Antibody Fv variants against Immunity protein 53

The target is Immunity protein 53 from Bacillales, or possibly one domain of it. Its modelled binding site spans helix, strand and loop, and mixes aromatic and other hydrophobic side chains with polar and acidic ones.

Target sequence: MRKYVKLEVPEVNIHPLRITEGWKVNYNNFFEIDPRNLEPDDDCWFMFTESLLQLYHEKSSITLDLGWNLDISPDGNYLVWIIKNMDWENPIHEFTSDNYKKVIEYIEFHLKQITFTW

Starting antibody Fv: VH: EVQLVQSGAEVKKPGESLKISCKGSGYKFIFFNVGWVRQMPGKGLEWMGDIYPLSGYATYSEKFKVQVTISADKSISTAYLQWSSLKASDTAMYYCARYPLVRSEDDEAQQTYWGQGTLVTVSS VL: DIVMTQTPLSLSVTPGQPASISCRSSQSVLSKQGKLYLHWYLQKPGQSPQLLIYKASNRASGVPDRFSGSGSGTDFTLKISRVEAEDVGVYYCSQEFVLPYTFGQGTKVEIK

The predicted pose of the binder on its target:
């Protein structure tokens, strides 16, 4: 009997973020998966990488960047950076959490605040 | 063993369409970005764009954004690069590459692997 | 876009002698976590590119220890301690920090 690599296709969707006016999506790989619900050997950990979501607000030159700070590791956390003028060395806001819902609340709060300030 | 196998060389005329493929094996295809890189005859490497096969989200370099479409069929572990209307200036070697998870501790996951290349010749 | 500038563009080396290639980025490729998203690729004649050095200083699998990389922020160096005939080809630096990813112009290494 031949052995072959079985491709697994998880049935997960991109999280439906409330992205307010003025924001351009550079990329979005932020899935509806709560890391607290995953066993350490779950293949879904492959979705937890440094490049989950990046949004750009042109009028303010602000970037909102979301990643997982230890690629594919259950020991990691979400990391949200808010960057002005492409100054990646000096983020104006930073938030770290393994809590999926808190990360969504943080992101949506800042998207709204920046839209209505600028 | 991670492998990227590309479709064979193509000889086309200006105005024709083309879709070339890159099949990945030996790894969990849907979780790694696959990029396309152009090398014009005698020239250097140019990143054209990439795709995350699970989401189907493609990203493009501005110079290629309206010229090509990047797609993937995750059920057969294959990424595609496609033109709706070829030009003679599209004559080049095209490589696919599997981009790494650079913050991973896994040796294989943090390395880039390249396909063998697909030569596209567009002439009248 | 981050511009990657390599020097020299061509290098002719006596076998067994060292070689050094410089790469400079127009913007920092240093992440908040202290990782340098700068990579080196070798394209041997008639072959596809192959990963040589990743994250500025880590050798890829199967790469001999005569290859080493170093650098910080915007200035990077690839060194070959003793050039061998199999090392001929074009060396590219690449940043994979900010989209679009970009390559240097390439450095052609030959044996004289």
């Amino acid at each position: 009997m031949r052995k072959y690599v079985k491709l697994e296709v998880p049935e997960v969707n991109i999280h439906p973020l409330r992205i307010t006016e003025g924001w351009k999506v550079n990329y979005n790989n932020f899935f509806e998966i709560d890391p607290r619900n995953l066993e350490p050997d779950d293949d879904c950990w492959f979705m937890f990488t440094e490049s989950l979501l990046q949004l750009y607000h042109e009028k303010s030159s602000i970037t909102l960047d979301l990643g997982w700070n230890l690629d594919i590791s259950p020991d990691g956390n979400y990391l949200v950076w808010i960057i002005k003028n492409m100054d990646w060395e000096n983020p104006i806001h930073e938030f770290t959490s393994d809590n999926y819902k808190k990360v969504i609340e943080y992101i949506e709060f800042h998207l709204k605040q920046i839209t209505f300030t600028w | 063993e991670v492998q990227l196998v590309q479709s064979g060389a193509e000889v086309k005329k200006p105005g024709e369409s083309l879709k070339i493929s890159c099949k990945g094996s030996g790894y969990k295809f849907i979780f790694f970005n696959v990029g396309w890189v152009r090398q014009m005859p005698g020239k250097g490497l140019e990143w054209m764009g990439d795709i995350y096969p699970l989401s189907g989200y493609a990203t493009y370099s501005e110079k290629f954004k309206v010229q090509v479409t990047i797609s993937a069929d995750k059920s057969i572990s294959t990424a595609y690069l496609q033109w709706s209307s070829l030009k003679a200036s599209d004559t080049a070697m095209y490589y696919c590459a599997r981009y790494p998870l650079v913050r991973s501790e896994d040796d294989e996951a943090q390395q880039t692997y390249w396909g063998q290349g697909t030569l596209v010749t567009v002439s009248s | 876009d981050i511009v990657m500038t390599q020097t020299p563009l061509s290098l002719s080396v006596t076998p067994g002698q060292p070689a050094s290639i410089s790469c400079r980025s127009s913007q920092s490729v240093l992440s908040k976590q202290g990782k340098l998203y700068l990579h080196w690729y070798l394209q041997k004649p008639g072959q596809s590119p192959q990963l040589l050095i990743y994250k500025a200083s880590n050798r890829a699998s199967g790469v001999p220890d005569r290859f080493s990389g170093s650098g910080s922020g915007t200035d990077f160096t690839l060194k070959i301690s003793r050039v061998e005939a199999e090392d001929v080809g074009v060396y590219y630096c690449s940043q994979e920090f900010v989209l679009p990813y970009t390559f240097g112009q390439g450095t052609k290494v030959e044996i004289k």

All structures and binding outcomes here are computed predictions, and none has been measured in an experiment. Binder residues carry H: for the heavy chain or L: for the light chain, while target residues have no prefix. Numbering runs sequentially along each chain. Each round alters the running best, initially the starting design, and is compared with it.

1. Where does H:F31Y belong: stronger binder, weaker binder, or no change? Essentially no change is predicted, and the running best stays. In CDR-H1, H:Phe31 rests against the target's Pro10, Phe46 and Met47. Tyrosine loses Pro10 but still meets the helical Phe46 and Met47, suggesting that either aromatic ring can cover this hydrophobic patch.

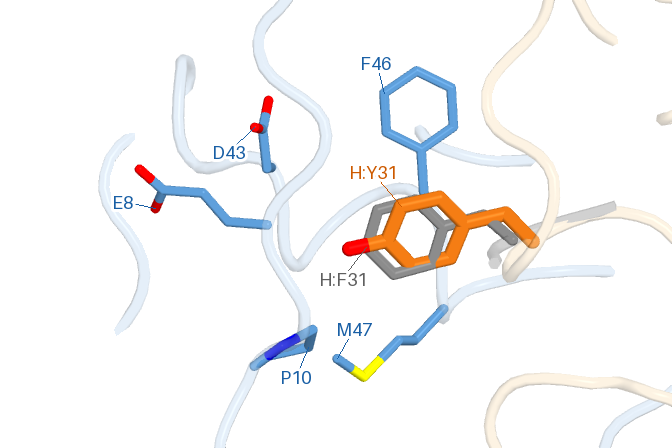
H:F31Y is shown with the old side chain in gray, the new one in orange, and target residues including Pro10, Phe46 and Met47 in blue. Only one of the repeated predictions is pictured each time, with dashes for its possible hydrogen bonds; some don't hold up in repeat predictions, and the text doesn't count them.

2. Does binding get worse or better with H:F31N? Worse, the prediction says, so phenylalanine stays. The variant cannot be placed reliably on the target, leaving its contacts unknown. Small, polar asparagine is probably a poor replacement for a ring against Pro10, Phe46 and Met47.

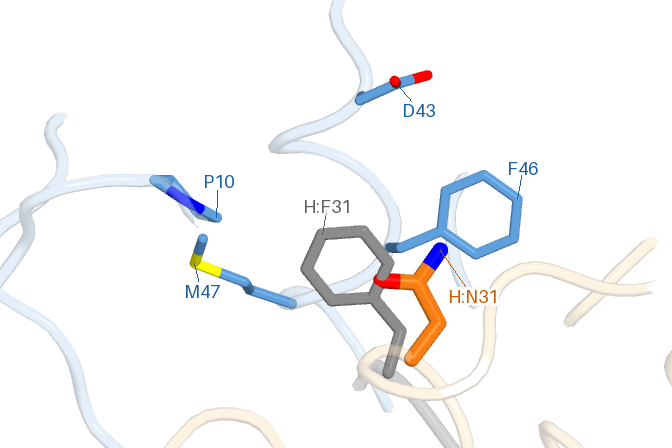
H:F31N is laid onto the earlier design's pose beside target Pro10, Asp43, Phe46 and Met47.

3. Does H:Y57K impair binding? Yes, predicted binding is impaired, and the substitution is dropped. H:Tyr57 in CDR-H2 lies along the strand residues Asn26 and Tyr27 and hydrogen-bonds to the Val25 backbone. The lysine variant has no dependable pose, but a flexible, charged chain plausibly fits this strand less well than a flat ring.

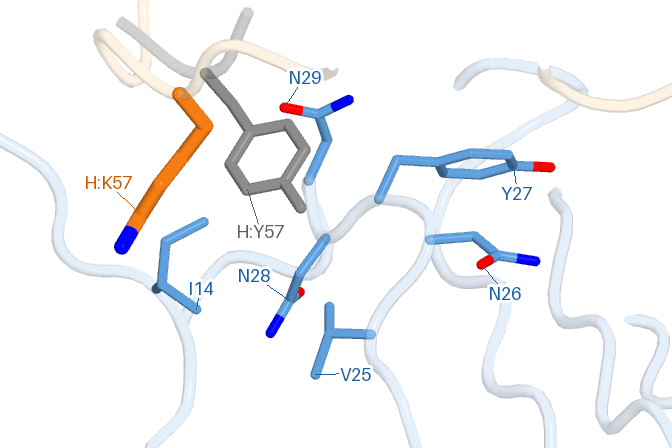
H:Y57K appears beside target Val25, Asn26 and Tyr27.

4. True or false: H:L101Q changes binding very little? False; modelled binding deteriorates, and leucine stays. H:Leu101 in CDR-H3 sits against Thr49, Asp71 and Ile72. Where glutamine would sit is uncertain, though its amide may suit the nonpolar surfaces of Thr49 and Ile72 poorly.

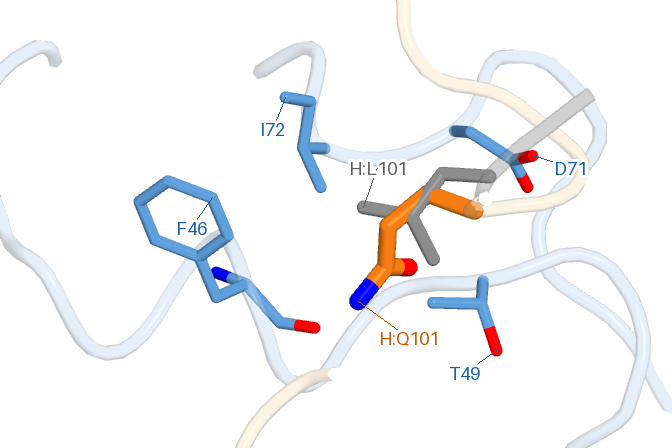
H:L101Q is overlaid on the earlier design's pose near target Thr49, Asp71 and Ile72.

5. Does H:L101Y favor or disfavor binding? It is predicted to disfavor binding and is set aside. Again, no trustworthy arrangement emerges to compare with leucine's contacts. Taken with glutamine, the result suggests that the space by Thr49 and Ile72 prefers a moderate aliphatic side chain to a polar or bulkier one.

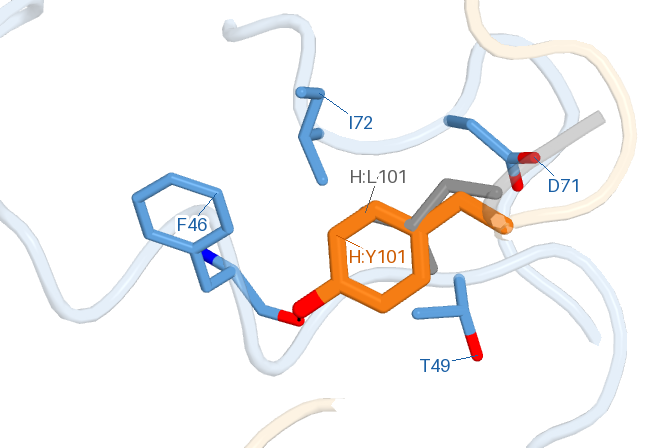
H:L101Y is drawn with target Phe46, Thr49, Asp71 and Ile72.

6. Is H:S55Y expected to keep, gain or lose binding? It is expected to lose binding, so serine remains. H:Ser55 in CDR-H2 hydrogen-bonds to the loop residue Asn29. Tyrosine holds its hydroxyl much farther out and may crowd that loop, although the modelled complex is too uncertain to show this.

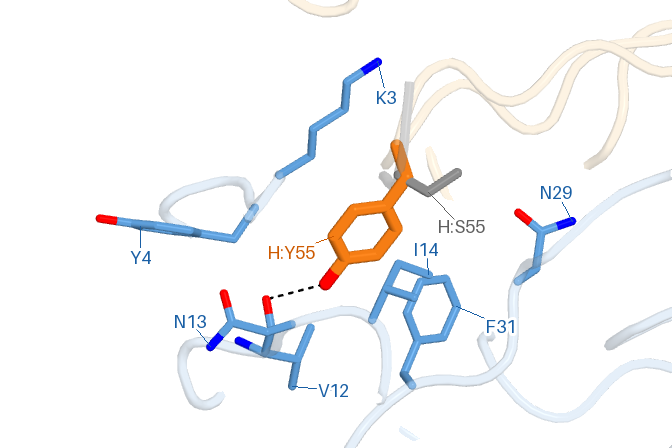
H:S55Y is shown near target Ile14, Asn29 and Phe31.

7. Does L:Q33Y give a stronger binder, a weaker binder, or no change? A far stronger predicted binder, which becomes the running best. In CDR-L1, L:Gln33 only grazes Leu79. Tyrosine settles against Glu50, Asn69 and Leu79 and hydrogen-bonds to the Glu50 backbone, apparently filling underused space. Neighboring L:Lys32 gains a salt bridge to Asp65 and contact with Leu79. These additions seem to outweigh the losses, which include the salt bridge from H:Arg103 to Glu50.

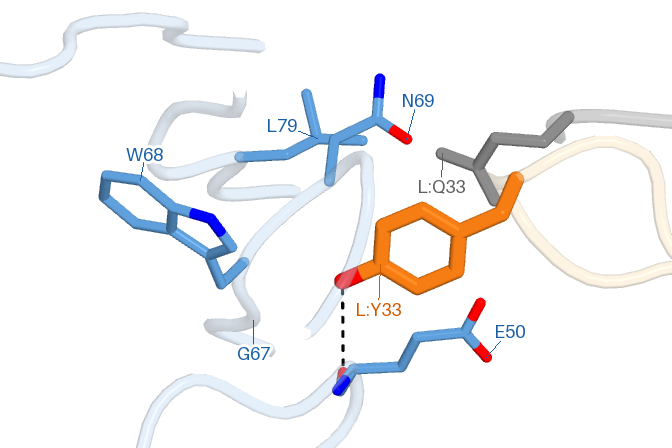
L:Q33Y appears with target Glu50, Asn69 and Leu79.

8. Can you tell whether binding gets worse or better with H:Y57F? Better, by prediction, and the substitution is carried forward. Removing the hydroxyl costs the hydrogen bond to the Val25 backbone, but the ring keeps Val25 and Tyr27 and adds Asn26, which tyrosine no longer touches after round 7. Together with the lysine result, this suggests that the ring's fit along the strand matters more than a polar tip.

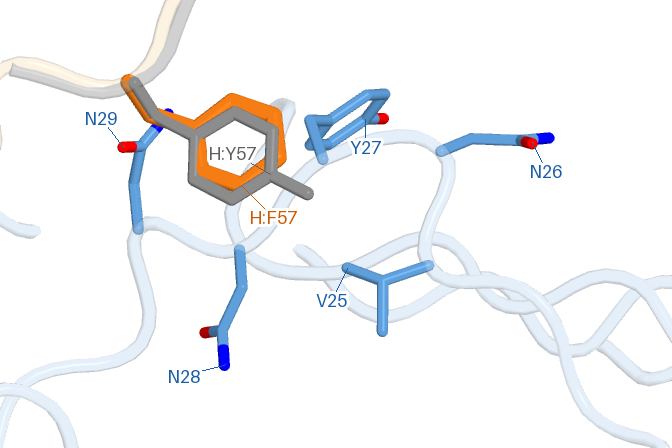
H:Y57F is drawn alongside target Val25, Asn26 and Tyr27.

9. Does H:A109L + L:V98L impair binding? No, it improves predicted binding, and both substitutions join the running best. H:Ala109 in CDR-H3 has no consistent target contact, whereas leucine reaches Phe46. In CDR-L3, L:Leu98 leans on Trp88, as valine does. Larger aliphatic side chains may cover these aromatic rings more fully, but neither substitution is tried alone, so the credit cannot be divided.

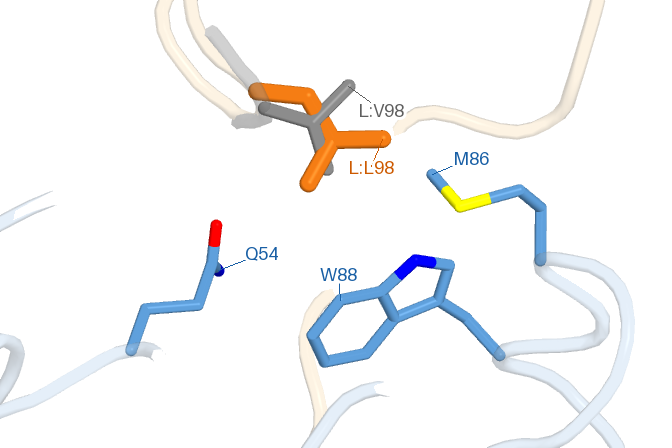
L:V98L is shown with target Gln54, Met86 and Trp88.

10. True or false: H:R103N + L:Y37E changes binding very little? True, as computed, and the pair is not adopted. In CDR-H3, H:Asn103 gives up arginine's packing against Leu70 and Asp71, but keeps its backbone hydrogen bond to Asp71 and adds a hydrogen bond to Glu50. In CDR-L1, L:Glu37 replaces tyrosine's hydrogen bond to Glu50 with a like charge close by, and the salt bridge from L:Lys35 to Glu50 disappears. H:Val102 gains contact with Asp71 and Ile72, so gains and losses may cancel.

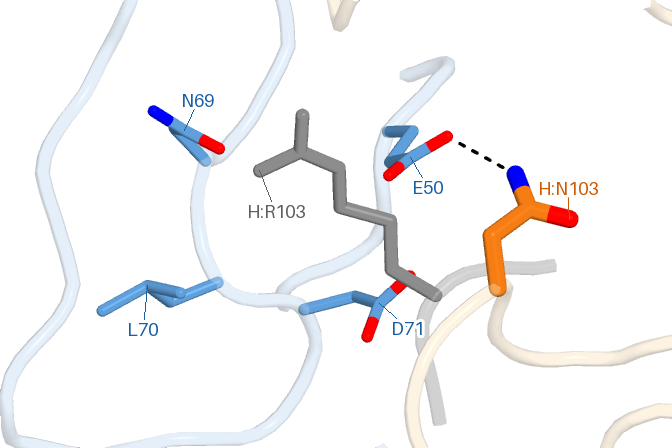
H:R103N appears near target Glu50, Asn69, Leu70 and Asp71.

11. Would you say H:F31M + H:L101K favors or disfavors binding? It disfavors modelled binding, and neither substitution is kept. H:Met31 retains Pro10 and Phe46 but loses Met47. H:Leu101, which by now rests on Phe46, gives way to a lysine touching Thr49. H:Lys28 also loses its packing against Asp43 and Phe46. Thinner coverage of the target's helical patch is a likely cause, though neither substitution can be singled out.

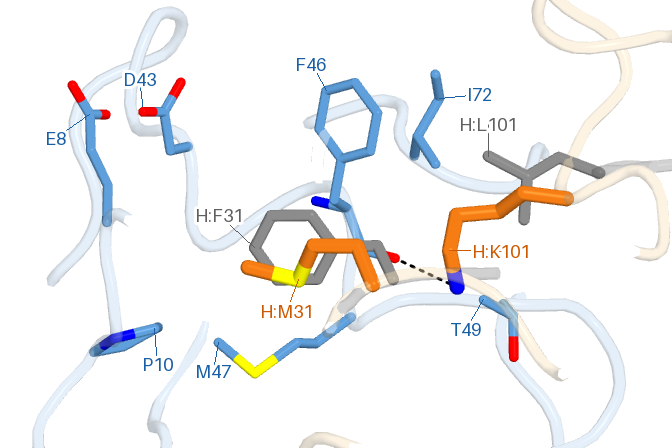
H:F31M + H:L101K is drawn with target Pro10, Phe46, Met47 and Thr49.

12. Should we expect H:Y52R to keep, gain or lose binding? A loss is expected, so tyrosine stays. H:Tyr52 in CDR-H2 lies against the target's Asn29 and Phe31. Arginine keeps Asn29 and hydrogen-bonds to the Phe46 backbone, but leaves target Phe31. The new bond apparently does not repay the lost aromatic contact.

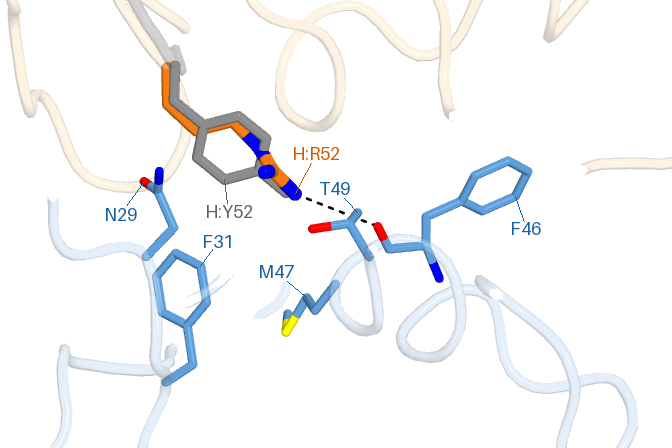
H:Y52R is shown beside target Asn29, Phe31 and Phe46.

13. Which bin fits H:S55M: stronger binder, weaker binder, or no change? A far weaker predicted binder, which is discarded. Methionine touches target Phe31, as serine does, but loses the hydrogen bond to Asn29. H:Phe57 also loses Val25 and Tyr27, and L:Leu99 loses Tyr27. With the tyrosine result, this suggests a tight spot where extra bulk unsettles neighboring contacts.

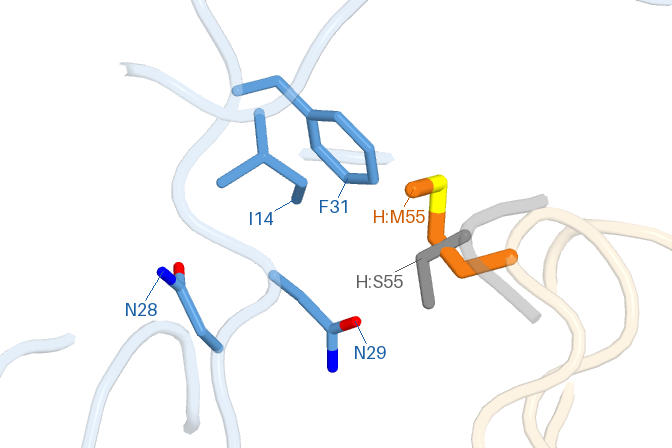
H:S55M appears with target Ile14, Asn28, Asn29 and Phe31.

14. With L:K32D, does binding get worse or better? Worse, according to the prediction, and lysine is retained. L:Lys32 forms a salt bridge with Asp65 and stretches across Leu79 and Trp81. Aspartate touches Trp81 and Trp88 but brings negative charge close to Asp65, while L:Tyr33 loses its hydrogen bond to the Glu50 backbone. Swapping attraction for repulsion probably explains the decline.

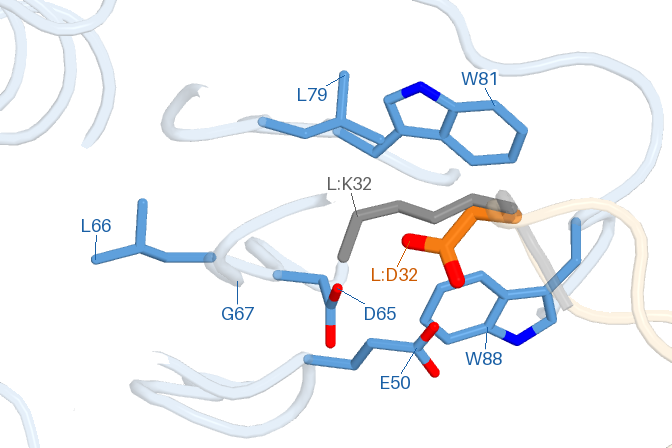
L:K32D is drawn near target Asp65, Leu79, Trp81 and Trp88.

15. Does H:S104D impair binding? No; predicted binding is left about intact, and the running best is unchanged. H:Ser104 in CDR-H3 hydrogen-bonds through its backbone to Asp71, whereas aspartate makes no lasting target contact. H:Arg103 loses packing against Asp71, and H:Val102 gains Ile72. The contacts do not clearly explain why the losses cost so little.

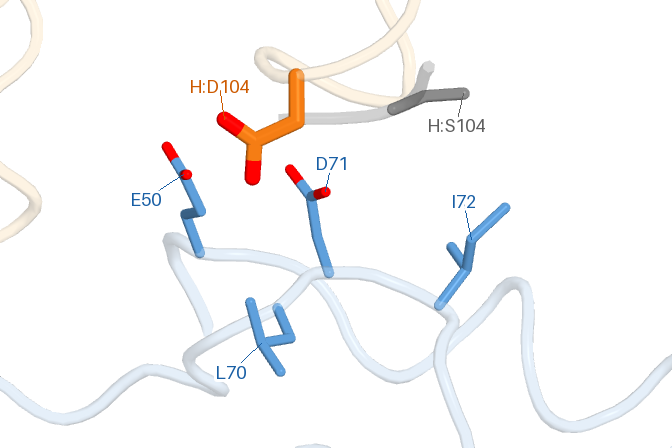
H:S104D is shown with target Glu50, Leu70, Asp71 and Ile72.

The best design overall comes from round 9 and carries H:Y57F + H:A109L + L:Q33Y + L:V98L. It is predicted to bind far better than the start, and its interface is modelled with confidence.

Final sequence: VH: EVQLVQSGAEVKKPGESLKISCKGSGYKFIFFNVGWVRQMPGKGLEWMGDIYPLSGFATYSEKFKVQVTISADKSISTAYLQWSSLKASDTAMYYCARYPLVRSEDDELQQTYWGQGTLVTVSS VL: DIVMTQTPLSLSVTPGQPASISCRSSQSVLSKYGKLYLHWYLQKPGQSPQLLIYKASNRASGVPDRFSGSGSGTDFTLKISRVEAEDVGVYYCSQEFLLPYTFGQGTKVEIK

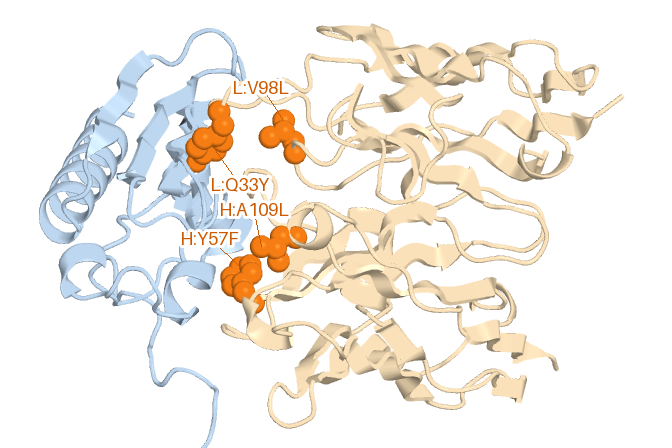
The whole final complex shows the target in pale blue, the binder in pale orange, and side chains that differ from the start as orange spheres.

Against this target, the predictions favor hydrophobic cover for the helical patch: an aromatic ring at H:31 against Phe46 and Met47, with H:Phe32 and H:Leu101 around Phe46. Leucines at H:109 and L:98, facing Phe46 and Trp88, are favored as a pair. Rings are also preferred at H:Tyr52 against target Phe31, at H:Phe57 along Val25 to Tyr27, and especially at L:Tyr33 among Glu50, Asn69 and Leu79. The favored polar partners are small H:Ser55 for Asn29 and positive L:Lys32 for Asp65, while H:104 accepts either serine or aspartate.

The predictions disfavor bulk at H:55, negative charge at L:32, asparagine at H:31, glutamine or tyrosine at H:101, and long basic side chains in place of the rings at H:52 and H:57.